# Mutating a minibinder against a DUF5658 protein

The target is a DUF5658 domain-containing protein from a Patescibacteria bacterium.

Target sequence: MRRSLLFLAVCSALDELVTFRNLSVGGVEFNPRVDWLISVNPLLYPLFDAAIIAVAWRMDRFLTDRQVETWIIWTASGLVRLLCFTFSLFY

Starting binder sequence: PPPEEEEEEEEEAITTPVTVFLLFSLNLAIPGGNEGVVEVVIDVVVESVERQLRRRYEERRRQ

All structures and binding effects here come from computation rather than measurement.

## Trial 1

In the binder's first helix, F24 rests against target F48 and I52; in its second, L53 grazes target V68. Do F24Y and L53A reduce predicted affinity?

Yes, sharply. The variant has no reliable modelled placement, so its contacts cannot be read. An added hydroxyl beside nonpolar residues or the lost leucine bulk could be responsible. The starting binder remains the working design.

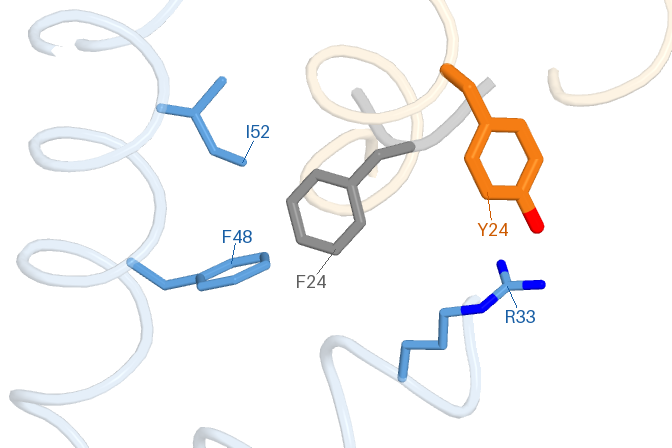
F24Y near target R33, F48 and I52, with the old side chain gray, the new one orange and target residues blue. Here and below, any dashes link polar atoms that lie close in one sampled model; only those that persist from model to model count as bonds in the text.

## Trial 2

Along the first helix, P17 brushes target M59, and F21 sits among target I52, V55, A56, M59 and W74. Binder L28 meets target F48 and makes a backbone hydrogen bond to N31. Is modelled binding tighter or looser after P17L, F21W and L28F?

Tighter. L17 lies against target M59 and F62. W21 keeps the old ring's partners, adds target L8, I73 and S77, and hydrogen-bonds to the I52 backbone. F28 adds target V34, L37, Y45 and I52. Elsewhere, binder E10 gains a salt bridge to target R66.

The larger side chains probably fill this mostly nonpolar surface better, though no single mutation can take the credit. All three enter the working design.

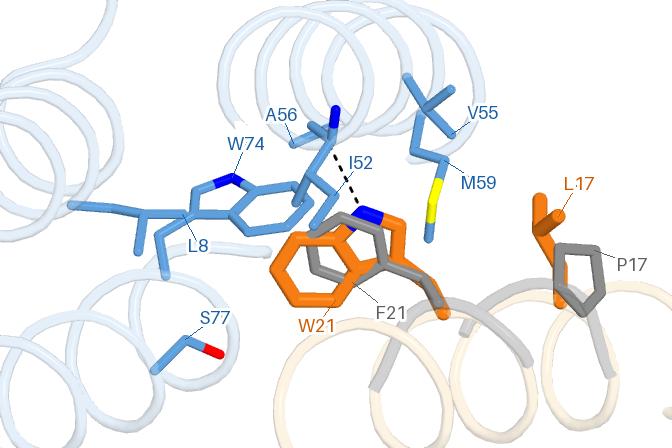
F21W and P17L with target L8, I52, V55, A56, M59, W74 and S77.

## Trial 3

In the binder's loop, I30 touches target V80 and makes a backbone hydrogen bond to R33, which binder G32 skims. On the second helix, R56 hydrogen-bonds to the target's R66 backbone. What do I30L, G32A and R56Y do to binding?

Little; predicted binding is about unchanged. The loop keeps those contacts, while Y56 trades the hydrogen bond for packing against target R66 and Q67. The mutations could be individually neutral or could cancel out. None is kept.

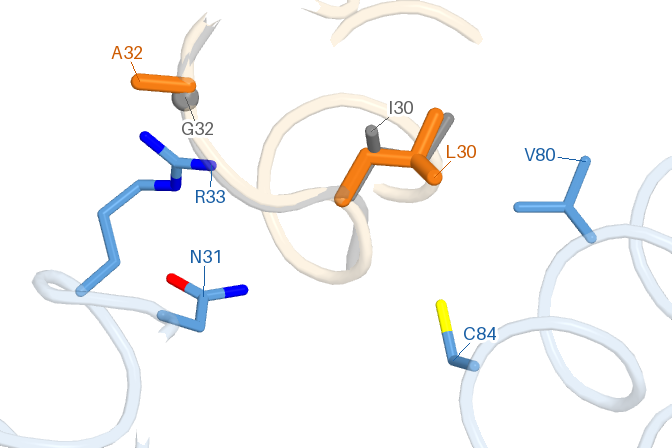
I30L and G32A with target N31, R33, V80 and C84.

## Trial 4

On the first helix, L17 covers target M59 and F62, and F24 covers target F48 and I52. What is your verdict on L17A with F24D: tighter, looser or the same?

Far looser, by prediction, and no dependable complex emerges. Alanine removes nonpolar bulk and aspartate brings charge to a greasy patch, so either could be at fault. Both are dropped.

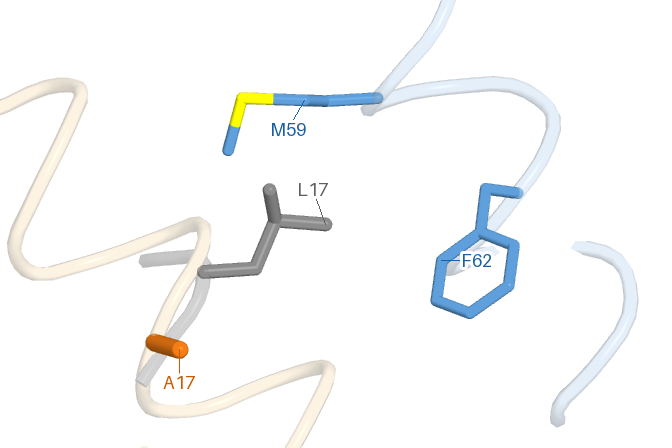
L17A near target M59 and F62, with the variant laid onto the earlier design's pose.

## Trial 5

I14, in the first helix, leans on target L63 and R66. Does I14T reduce affinity?

Yes, predicted affinity falls. T14 only grazes those residues. Threonine is smaller and more polar, and probably covers the leucine and the arginine's carbon chain less well. The working design keeps I14.

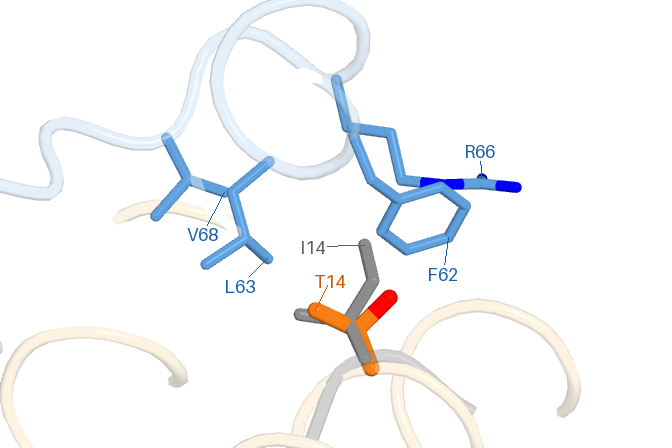
I14T with target F62, L63, R66 and V68.

## Trial 6

Loop residue I30 contacts target V80 and bonds through the backbone to R33. Tighter or looser binding after I30L alone?

Tighter, in the model. L30 holds both contacts and also reaches target C84, although binder S25 eases off target I52. Leucine branches farther from the backbone than isoleucine, which may suit this nonpolar spot. I30L is carried forward.

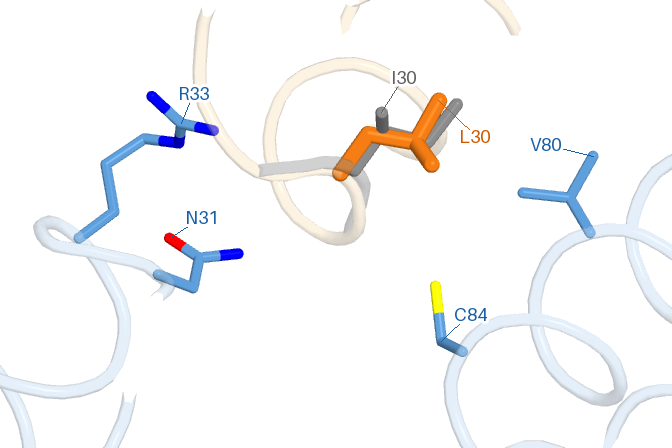
I30L with target N31, R33, V80 and C84.

## Trial 7

Binder F24 sits against target F48 and I52, its helix neighbour S25 brushes that same I52, and binder R56 bonds to the target's R66 backbone. What consequence do F24I, S25E and R56Y have?

Predicted binding becomes weaker. I24 retains only target F48. E25 forms a salt bridge with target R81 but lies near the like-charged D49, and Y56 packs against target R66 and Q67 without the hydrogen bond. Repulsion and lost contacts may outweigh the bridge, though their shares are unknown. The working design stands.

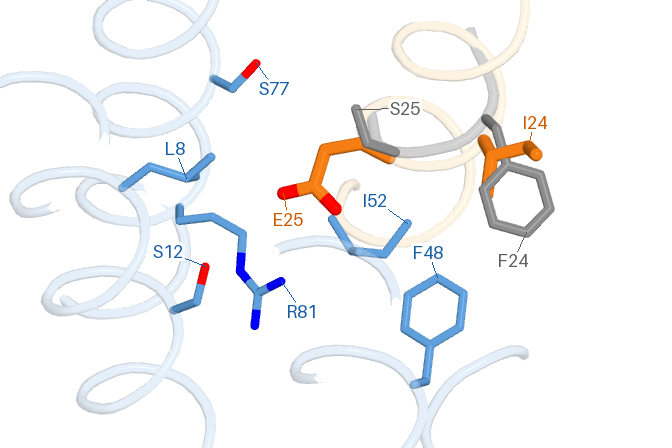
S25E and F24I with target L8, S12, F48, I52, S77 and R81.

## Trial 8

G32, in the binder's loop, has only glancing contact with target R33. Is binding tighter, looser or the same with G32A?

About the same, as computed. A32 merely skims target P32 and R33, so its methyl probably buries little surface. Binder L30 gains a backbone hydrogen bond to target N31 without evident benefit. Glycine stays.

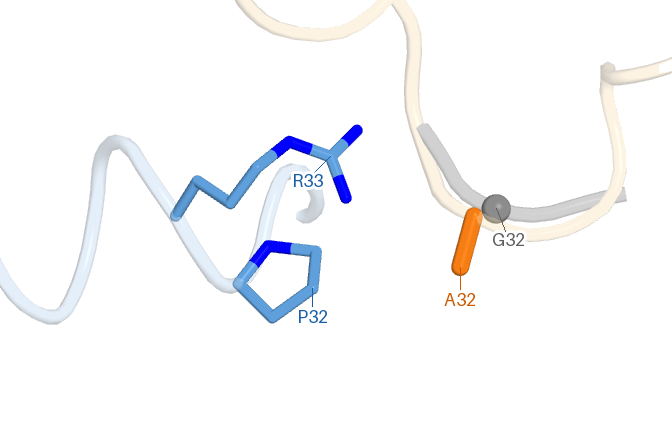
G32A beside target P32 and R33.

## Trial 9

From the second helix, R56 donates a hydrogen bond to the target's R66 backbone. Does R56Y by itself lower affinity?

Yes, it lowers the expected affinity. Y56 lies against target R66 and Q67, but the bond is gone. First-helix contacts also shift: E10 loses its packing with target R66, I14 swaps target L63 for F62, and V18 swaps target I73 for M59 and L63.

Arginine's long, polar reach seems more useful here than a ring, and R56 stays. This cost may have masked the benefit of I30L in trial 3.

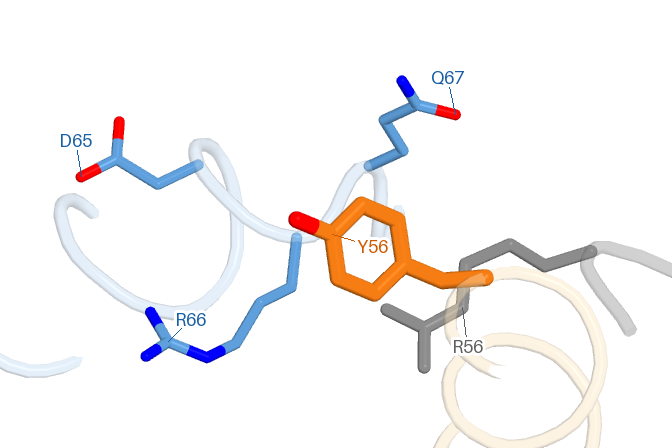
R56Y with target D65, R66 and Q67.

## Trial 10

L53, on the second helix, just reaches target V68. Does L53W make binding tighter or looser?

Much looser, the prediction says. W53 makes fuller contact with target V68, so the contacts do not explain the drop. The working design keeps leucine.

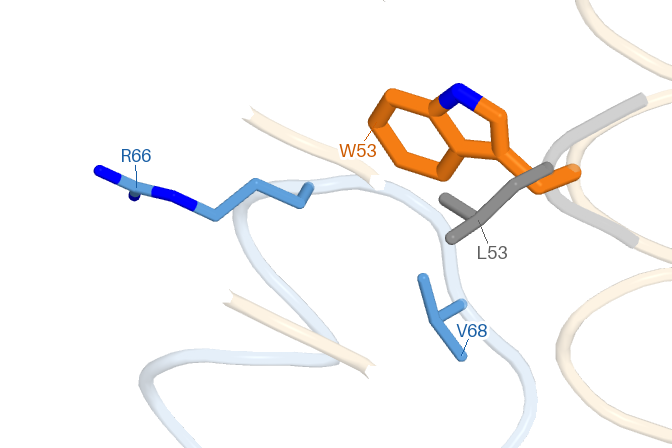
L53W near target R66 and V68.

## Trial 11

L17 spans target M59 and F62 from the first helix. How does L17F affect binding?

Modelled binding weakens. F17 keeps target F62 but loses M59. A flat, rigid ring may fit between the two less well than a branched chain does, and L17 is retained.

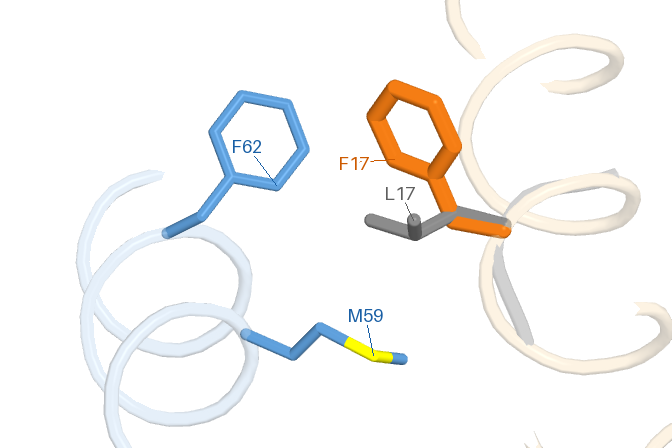
L17F with target M59 and F62.

## Trial 12

Near the first helix's end, F28 nestles among target L37, Y45, F48 and I52, with a backbone bond to N31. On the second helix, S48 grazes target I72, while Y57 has no lasting target contact. How would you call F28L, S48P and Y57F: tighter, looser or the same?

Far looser, as predicted. L28 keeps the backbone bond but packs only against target I52. Neither P48 nor F57 holds a target contact, and binder V45 loses target I72. Removing the ring at 28 probably costs packing, and proline may distort the second helix. All three are discarded.

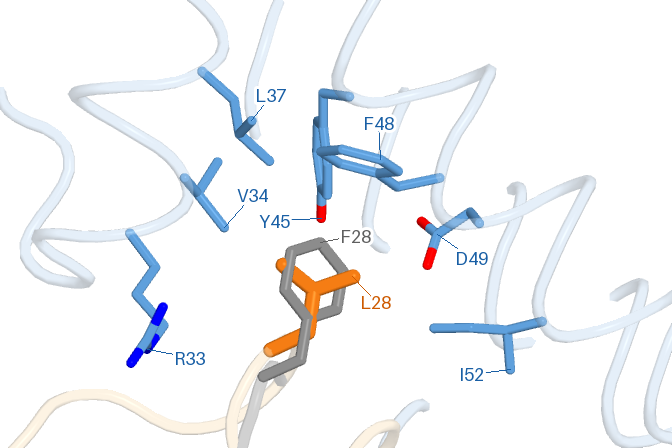
F28L with target R33, V34, L37, Y45, F48, D49 and I52.

## Trial 13

Binder F24 and F28, a helical turn apart, share target F48 and I52, and F28 also meets target L37 and Y45. Do F24M and F28Y reduce affinity?

No, they raise predicted affinity. M24 makes no persistent target contact. Y28 gives up target L37 but packs against and hydrogen-bonds to D49, and adds a backbone bond to R33. Tyrosine plausibly suits a nonpolar site with an acid at its edge, though this pair alone cannot assign credit. Both join the working design.

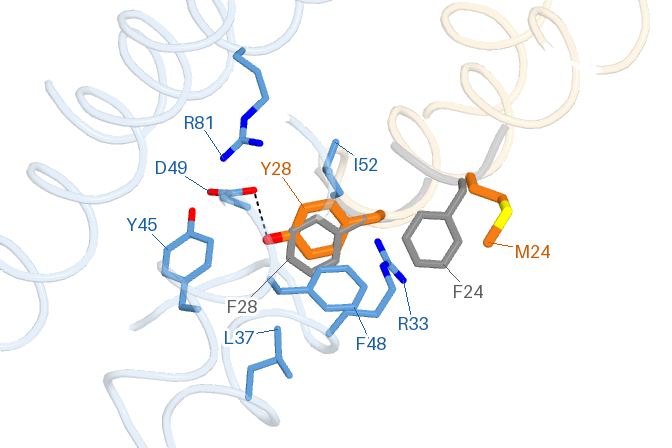
F28Y and F24M with target R33, L37, Y45, F48, D49, I52 and R81.

## Trial 14

Binder Y28 lies against target Y45, F48 and I52 and hydrogen-bonds to D49. Tighter or looser after Y28F, with M24 left in place?

Looser, by computation. F28 picks up target V34 and L37 but loses D49 and the backbone bond to R33. Only the hydroxyl differs, which suggests that its hydrogen bond is worth more than the alternative packing. Y28 stays.

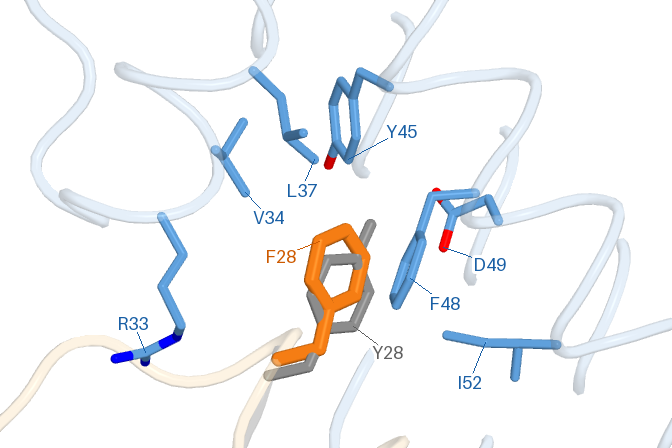
Y28F with target R33, V34, L37, Y45, F48, D49 and I52.

## Trial 15

E58, late in the second helix, has no regular partner on the target. What consequence does E58A have for binding?

It is predicted to weaken. A58 has no partner either, yet binder E10 loses its packing with target R66 and binder R56 loses its bond there, while binder V49 and L53 gain contacts. The effect is presumably indirect, perhaps through lost charge pairing within the binder. E58 is kept.

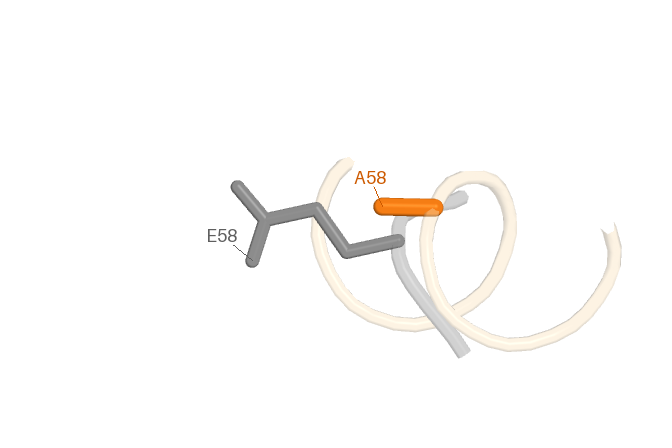
E58A, with no target residue close enough to be drawn.

## Trial 16

In the first helix, T16 has no sustained target contact and S25 skims target I52. Binder R56 bonds to the target's R66 backbone. What is your verdict on T16G, S25E and R56Y: tighter, looser or the same?

Looser, in the model. G16 remains without a partner, E25 forms a salt bridge with target R81, and Y56 again replaces the backbone bond with packing on target R66 and Q67. The first helix's contacts shift much as in trial 9, so R56Y could account for the loss, though glycine may also destabilize that helix. None is adopted.

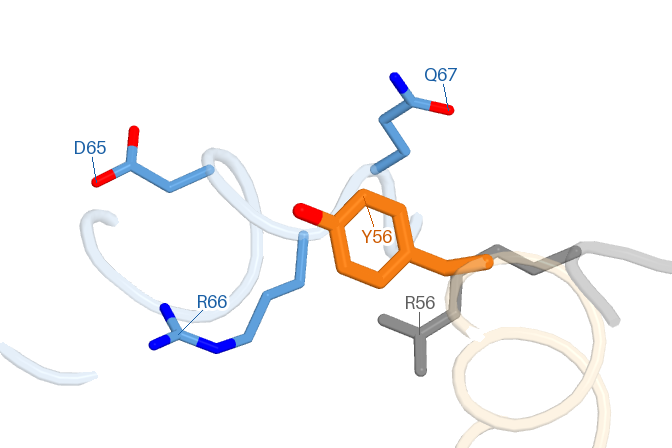
R56Y beside target D65, R66 and Q67.

## What this target wants from a binder

The best design comes from trial 13 and carries P17L, F21W, F24M, L28Y and I30L. It is predicted to bind far better than the start, with a confidently modelled interface.

Final sequence: PPPEEEEEEEEEAITTLVTVWLLMSLNYALPGGNEGVVEVVIDVVVESVERQLRRRYEERRRQ

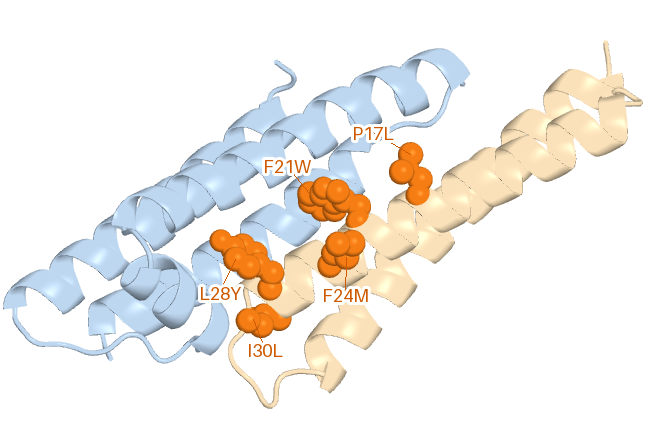
The final complex, with the target pale blue, the binder pale orange and side chains that differ from the start as orange spheres.

The predictions favor a nonpolar face on the binder's first helix: isoleucine at 14 against target L63, leucine at 17 across target M59 and F62, and tryptophan at 21 among target I52, M59 and W74, although W21 is never tested alone. At 28 they favor tyrosine, which both packs and bonds to target D49.

Binder residues 27 to 30 make backbone hydrogen bonds to target N31 and R33, with leucine preferred at 30 beside target V80. Binder R56 and E10 hold target R66, while the second helix adds V45 and S48 against target I72, and Q52 bonded to the target's E69 backbone.

The predictions disfavor threonine at 14, phenylalanine at 17, tryptophan at 53, tyrosine at 56 and alanine at 58. Tyrosine or aspartate at 24, glutamate at 25 and proline at 48 also warrant caution, though they appear only alongside other mutations.